The target is a bacterial polymerase nucleotidyl transferase domain-containing protein.

Target sequence: MADASGILVWNTREPLRGLTPEQFELALREKLRGRVKEAWLFGSWGSKNFGRDSDVDLLLVVQTEKSFLERARDFFDVMDLALEMDLLVYTPDEFNSLTDNPSPGFWTSVVASMKRVV

Starting minibinder: GVTLEPGEDPATAIIRFPIEPPGEDEPKDVVLFARRRPDNPDATDPEAQLAFNAVLAEYGASDSLFESFKEARRLARENGYALSRDVIQ

Folding the sequences together gives this model.
């Protein structure tokens, strides 16, 4: 930190609320234990591009009868692990349909980047 | 791109961002309310997630949606607002 004559302002954003990536993955796995079939981090996670302005992109596979719009409500406690989280919640059938032969663009990128946590 | 305009009162704003829905000829503008964040600016914003899910349900997942929504959320946060799930259009 610069002294008073050369004030340095730095980005103090903590996307993982002070945890290291490894600590974050452990906390996430523990929070999700017994609640999901699978969990995948995707996007910039684990790459050199993950930084202070990054969001956590998380995909959960859950057998559920809830509508797509309402599924995230069960996981707000999980979302609280990060400063900002993008959460996708799909059933196993939906996940397989989207990822087995992914459309060009977004889903291809998700498949190429995703890392299993659960 | 993404724009933020003040609403009719100082506690609200309107965020507009374009998306290119899969299989559609023209871009669509998504318009969301944003509300001033009255408490902890670092708190998780569950309403932003519900807004995201509503846009996903309406338009489908795509690179343009993810990129535009993240930028909209960032712009709102930088200006002291939180996105609302109330989709205007």

Nothing here was measured: all structures and effects on binding are computed predictions.

The first design is D42→F/S62→I/K70→Y. In the starting binder, loop residue D42 has a backbone hydrogen bond with target R17 and rests against L83, while loop residue S62 grazes target F106. K70, on helix 2, forms salt bridges with target D57 and D86. Looking at these mutations, the predicted binding verdict is strongly unfavorable, and the start remains the incumbent. The variant cannot be placed reliably on the target. Removing a positive charge from an acidic patch is a plausible cause, but any of the mutations could be responsible.

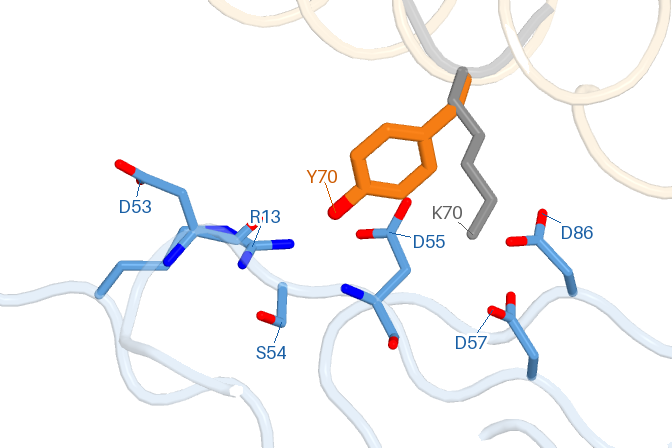
K70→Y, laid onto the earlier pose near target D55, D57 and D86, with the old side chain gray, the new one orange and target residues blue. Dashes in these pictures mark polar contacts in a single prediction; the discussion ignores those that don't recur across predictions.

Q49→F/A54→W/L56→A changes helix 1. Binder Q49 lies against target A72, M79 and L87 and hydrogen-bonds to the L87 backbone, A54 brushes target L69, and L56 contacts target F68. Here the predicted affinity flag points sharply down. No dependable binding mode emerges. The new aromatics may crowd the helix off the target, or alanine may give up useful hydrophobic contact.

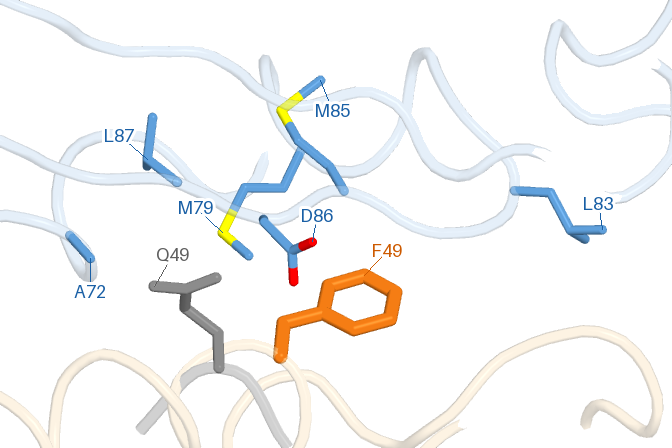
Q49→F beside target A72, M79 and L87.

Next is T44→S/F52→H/N53→L. Binder loop residue T44 touches target M79 and hydrogen-bonds to D80. On helix 1, F52 skims target D86 and L88, and N53 meets target L69. After these mutations, the computed affinity is lower. S44 holds no lasting contact, H52 only just reaches target D86, and L53 leans on target F68. A looser loop could explain the loss, as could removing the polar amide at binder position 53.

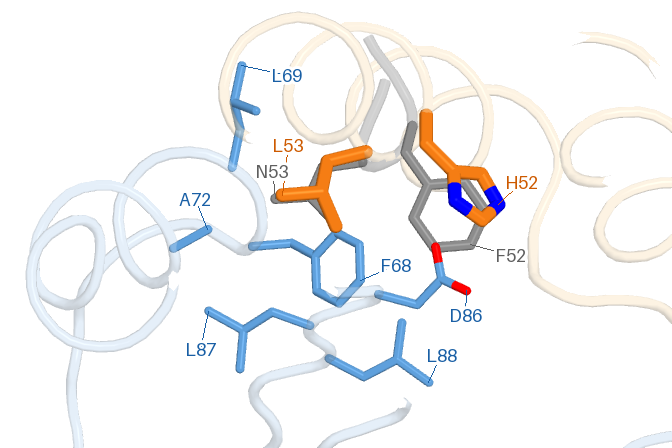
N53→L and F52→H with target F68, L69, D86 and L88.

T44→S/Q49→I/A61→P revisits binder T44, beside target M79 and D80, and binder Q49, with its hydrogen bond to target L87. It also changes A61, a loop residue against target F106 and W107. The modelled binding verdict is favorable, and this becomes the incumbent. S44 keeps the bond to target D80, I49 sits against target M79 and D86, and P61 retains the aromatic contacts. Binder P46, E47 and N53 pick up target M79, F76 and F68 respectively, while D42 leaves target L83. Isoleucine may seat helix 1 better and proline may stiffen the loop, though their contributions cannot be separated.

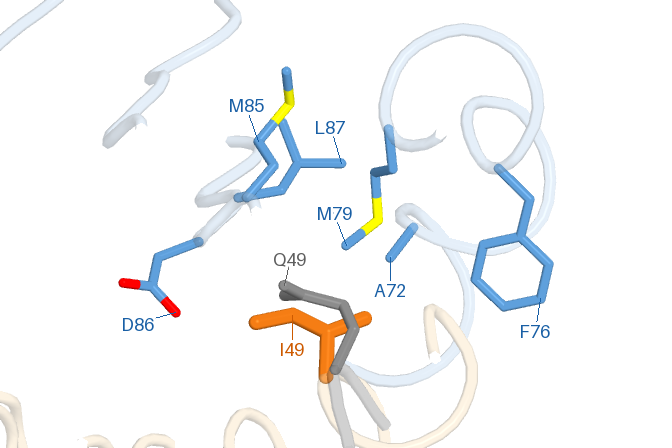
Q49→I among target F76, M79, D86 and L87.

In P46→I/P61→F/F66→L, the outgoing residues all touch hydrophobic surface: P46 on helix 1 meets target F76 and M79, P61 meets target F106 and W107, and F66 on helix 2 meets target L88 and F106. The check on predicted affinity shows a steep drop. There is no trustworthy pose to inspect. Since the replacements are also hydrophobic, side-chain shape or proline's backbone constraint probably matters somewhere in this set.

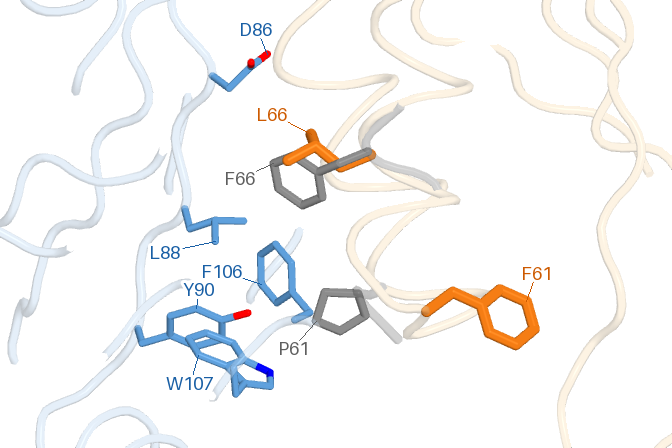
P61→F and F66→L, laid onto the earlier pose near target L88, F106 and W107.

A57→W replaces a helix 1 alanine that touches target F68. After this mutation, the predicted affinity is higher, so W57 is carried forward. The indole reaches both F68 and L69 on the target, likely covering hydrophobic surface that a methyl group leaves exposed.

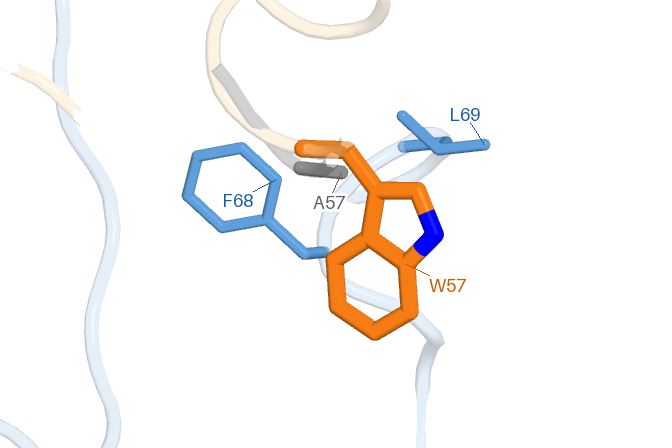
A57→W next to target F68 and L69.

E47→F changes a helix 1 glutamate lying against target F76. Looking at this swap, the computed binding verdict is unfavorable. F47 still contacts target F76, and binder F66 gains contact with target D86. These contacts don't explain the decline, but an aromatic neighbor on the target evidently doesn't guarantee a benefit from another ring.

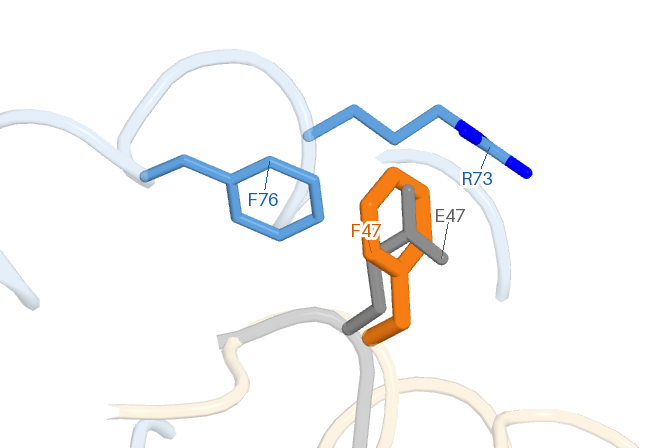
E47→F beside target R73 and F76.

P22→A/F52→H/A82→R alters a loop, helix 1 and strand 4, at binder positions with no consistent target contact in the incumbent. The predicted affinity flag is down. A22 and R82 stay off the interface, and H52 grazes target D86. Binder S44 gains a hydrogen bond to target R17, but on helix 2, R73 loses its bond to the target M85 backbone, and R77 leaves target L83 and sits near the like-charged target R13. That disturbance of helix 2 may be the cost.

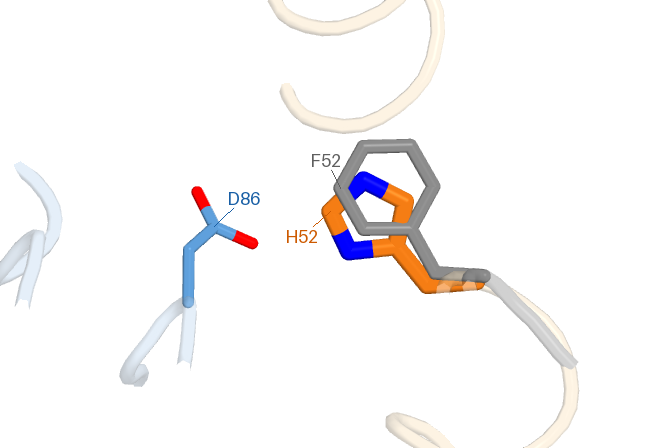
F52→H near target D86.

F52→H now comes alone, again replacing a ring with no persistent partner. After the single mutation, the modelled affinity is lower. H52 hydrogen-bonds to target D86, yet binder D42, P46 and R73 lose their links to target R17, M79 and M85 respectively, and binder R77 again approaches target R13. The new hydrogen bond seems not to repay what is lost elsewhere.

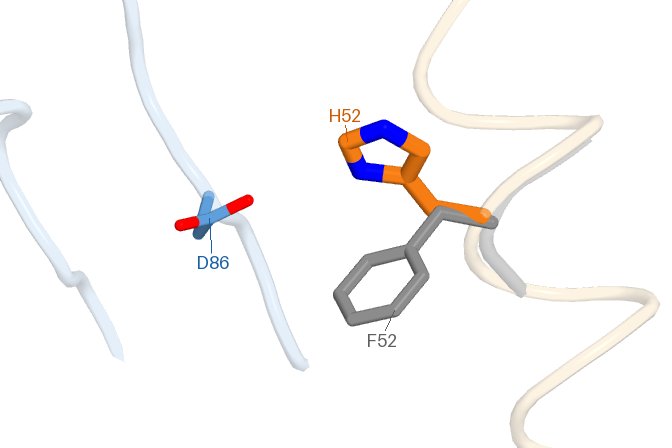
The lone F52→H mutation with target D86.

F52→H/L56→I/R85→K combines that histidine with changes to binder L56, which lightly touches target F68 and L88, and R85, which sits on strand 4 near the like-charged target R73. For this combination the predicted binding verdict is favorable, and all three mutations enter the incumbent. I56 settles against target F68, K85 stays clear of the target, and H52 skims target D86. That aspartate gains contact with binder F66 but loses its salt bridge to binder K70. Since H52 alone is detrimental, the gain likely involves firmer packing at 56, less repulsion at 85, or both.

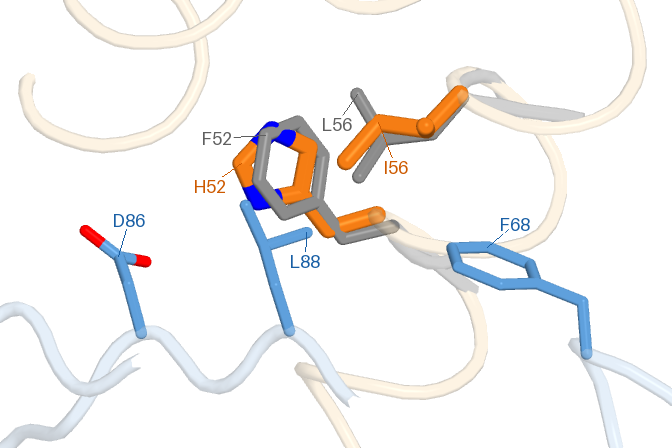
L56→I and F52→H with target F68, D86 and L88.

R73→H replaces the helix 2 arginine that forms salt bridges with target D55, E84 and D86 and hydrogen-bonds to the M85 backbone. Predicted affinity is flagged as far lower. H73 merely rests against target E84, and binder R77 also loses its salt bridge to that glutamate. Histidine, shorter and mostly neutral, apparently lacks the reach and charge this acidic cluster needs.

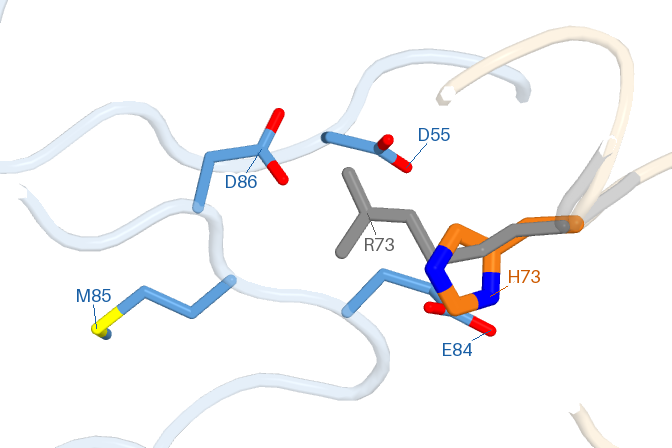
R73→H among target D55, E84, M85 and D86.

Next comes N53→Q/P61→N/F66→Y. In the incumbent, N53 touches target F68 and hydrogen-bonds to the L87 backbone, P61 lies on target F106 and W107, and F66 nestles among target F42, D86, L88 and F106. After these mutations, the expected affinity is much lower. Q53 preserves its contacts, but N61 loses target W107, and Y66 exchanges target D86 and L88 for a hydrogen bond to target D57. Binder D63 and K70 also gain polar contacts, so the lost hydrophobic packing may outweigh the added bonds.

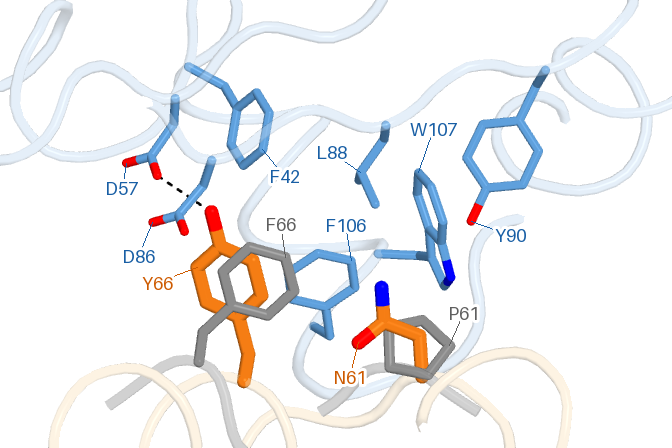
F66→Y and P61→N near target F42, D57, L88, F106 and W107.

D63→W changes a helix 2 aspartate at the fringe of target G105, F106 and S109. Looking at this mutation, the computed binding verdict is heavily unfavorable. W63 makes fuller contact with target F106 and S109, so the contacts alone don't account for it. Perhaps the ring is too bulky, or aspartate helps stabilize the beginning of the helix.

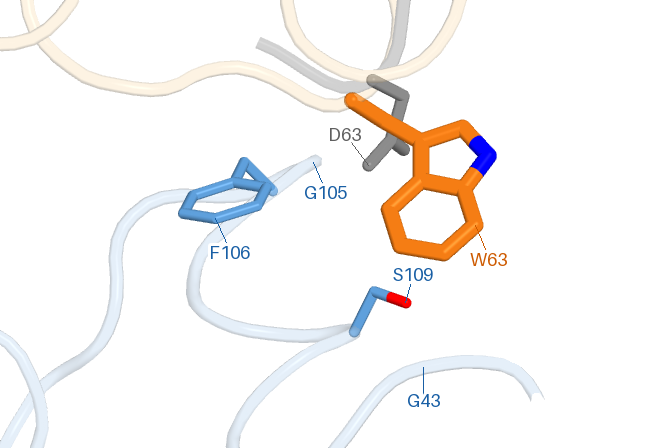
D63→W beside target G105, F106 and S109.

E47→K/D63→Q/R77→E alters charge at each site. Binder E47 contacts target F76, D63 brushes the region around target F106, and R77 rests on target L83 while pairing with E84. The modelled affinity flag drops a long way. K47 keeps target F76 and Q63 touches target F106. E77 finds a salt bridge with target R13 but now faces the negative target E84. That repulsion is a reasonable suspect, although the charge reversal is not tested alone.

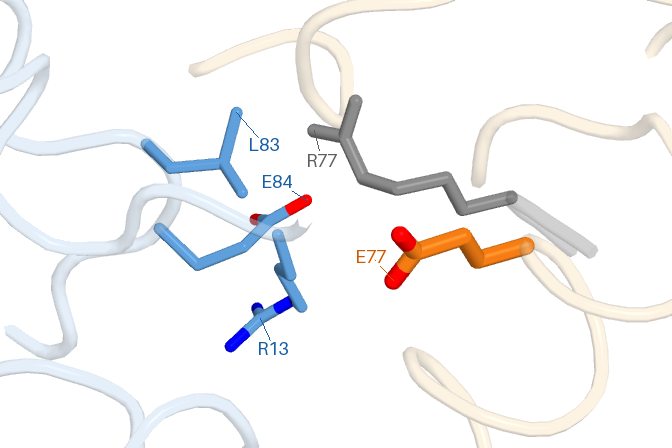
R77→E with target R13, L83 and E84.

S44→W/F66→Y/R73→K changes the binder serine bonded to target D80, the ring among target F42, D86, L88 and F106, and the arginine in the acidic cluster. With these in place, the predicted affinity is far lower. W44 keeps the bond and adds target M79. Y66 again bonds to target D57 while losing D86 and L88. K73 pairs with target D55 and D86 but misses E84 and the M85 backbone. The hydroxyl may displace the ring, and lysine probably cannot match arginine's spread of hydrogen bonds.

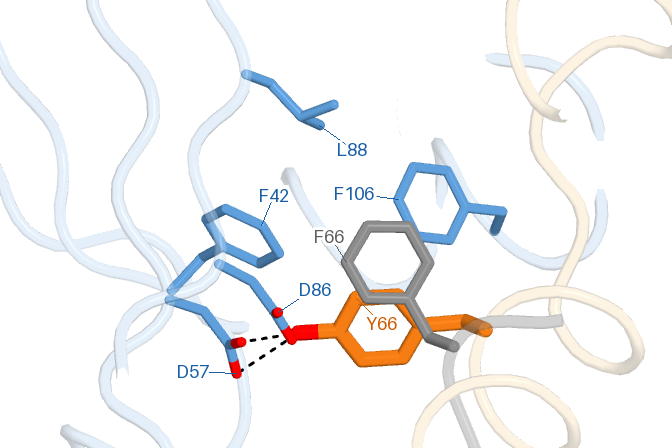
F66→Y among target F42, D57, D86, L88 and F106.

In A34→V/W57→D/D86→I, binder A34 and D86 lie on strands 3 and 4 without regular target contact, while W57 covers target F68 and L69. The predicted binding verdict is favorable, making this the incumbent. Binder D57 still touches target F68 and L69, and V34 and I86 remain off the interface. Binder D42 regains target L83 and S44 bonds to target R17, while I49 loses target D86. A large ring at 57 is therefore dispensable in this background. The strand mutations might improve the fold, but the source of the gain is unresolved.

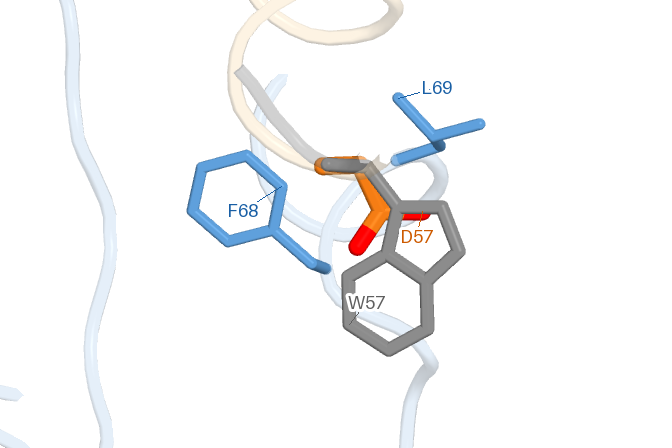
W57→D next to target F68 and L69.

P46→M/D57→A/F66→M replaces the binder proline on target F76, the aspartate on target F68 and L69, and the phenylalanine among target F42, D86, L88 and F106. The check on computed affinity shows a large fall. M46 and A57 keep their partners, but M66 loses target F42 and L88, and the binder's D42 and S44 let go of target R17. Flexible methionine may fill the pocket poorly, and removing proline may loosen the preceding loop.

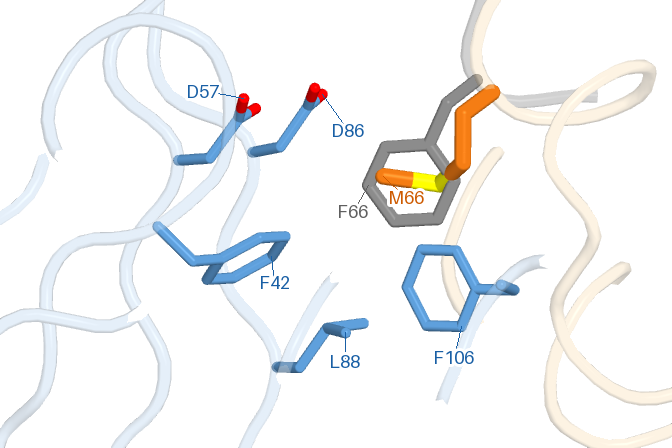
F66→M with target F42, D86, L88 and F106.

A54→L/D57→N/D63→P changes binder A54, in glancing contact with target L69, along with D57 on target F68 and L69 and D63 on target F106. After these mutations, the predicted affinity is much lower. No reliable complex is modelled, so crowding by leucine or distortion of helix 2 by proline can only be guesses.

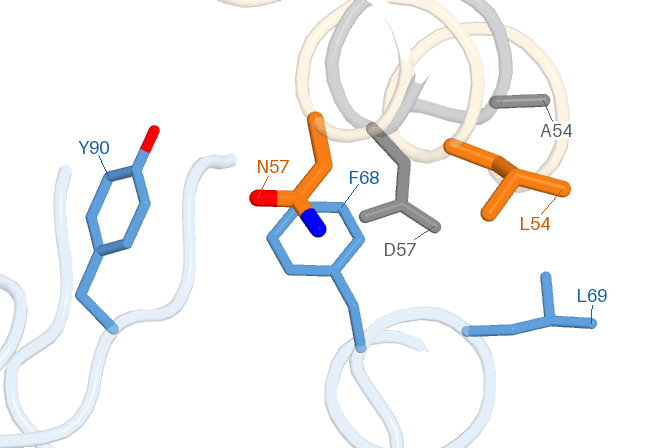
D57→N and A54→L near target F68, L69 and Y90.

The best design overall is the incumbent established by A34→V/W57→D/D86→I. Relative to the start it carries A34→V/T44→S/Q49→I/F52→H/L56→I/A57→D/A61→P/R85→K/D86→I. It is predicted to bind far better, with a confidently modelled interface.

Final sequence: GVTLEPGEDPATAIIRFPIEPPGEDEPKDVVLFVRRRPDNPDASDPEAILAHNAVIDEYGPSDSLFESFKEARRLARENGYALSKIVIQ

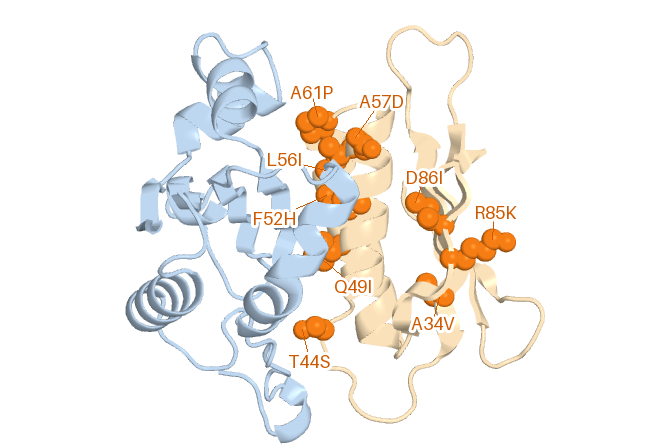
The whole final complex, with the target pale blue, the binder pale orange and side chains that differ from the start as orange spheres.

For this target, the predictions favor long, positive side chains facing its acidic D55, E84 and D86. Arginine at binder position 73 has the clearest support, with R77 alongside it on target E84. They also favor closely fitted hydrophobic contacts: phenylalanine at binder 66 among target F42, L88 and F106, proline at 61 on target F106 and W107, and proline at 46 on target F76. Every design replacing F66, P61 or P46 fares much worse, although each carries other mutations too.

Along helix 1, the favored combination puts I49 on target M79 and I56 on target F68, with N53 bonding to the target L87 backbone. Position 57 can meet target F68 and L69 as either tryptophan or aspartate. In the preceding binder loop, D42 and S44 supply hydrogen bonds around target R17 and D80.

The predictions argue against histidine at binder 73, tryptophan at 63, phenylalanine at 47 and histidine at 52 on its own, and more tentatively against placing like charges face to face. Above all, they favor preserving the arginine network and the aromatic packing over adding a contact at their expense.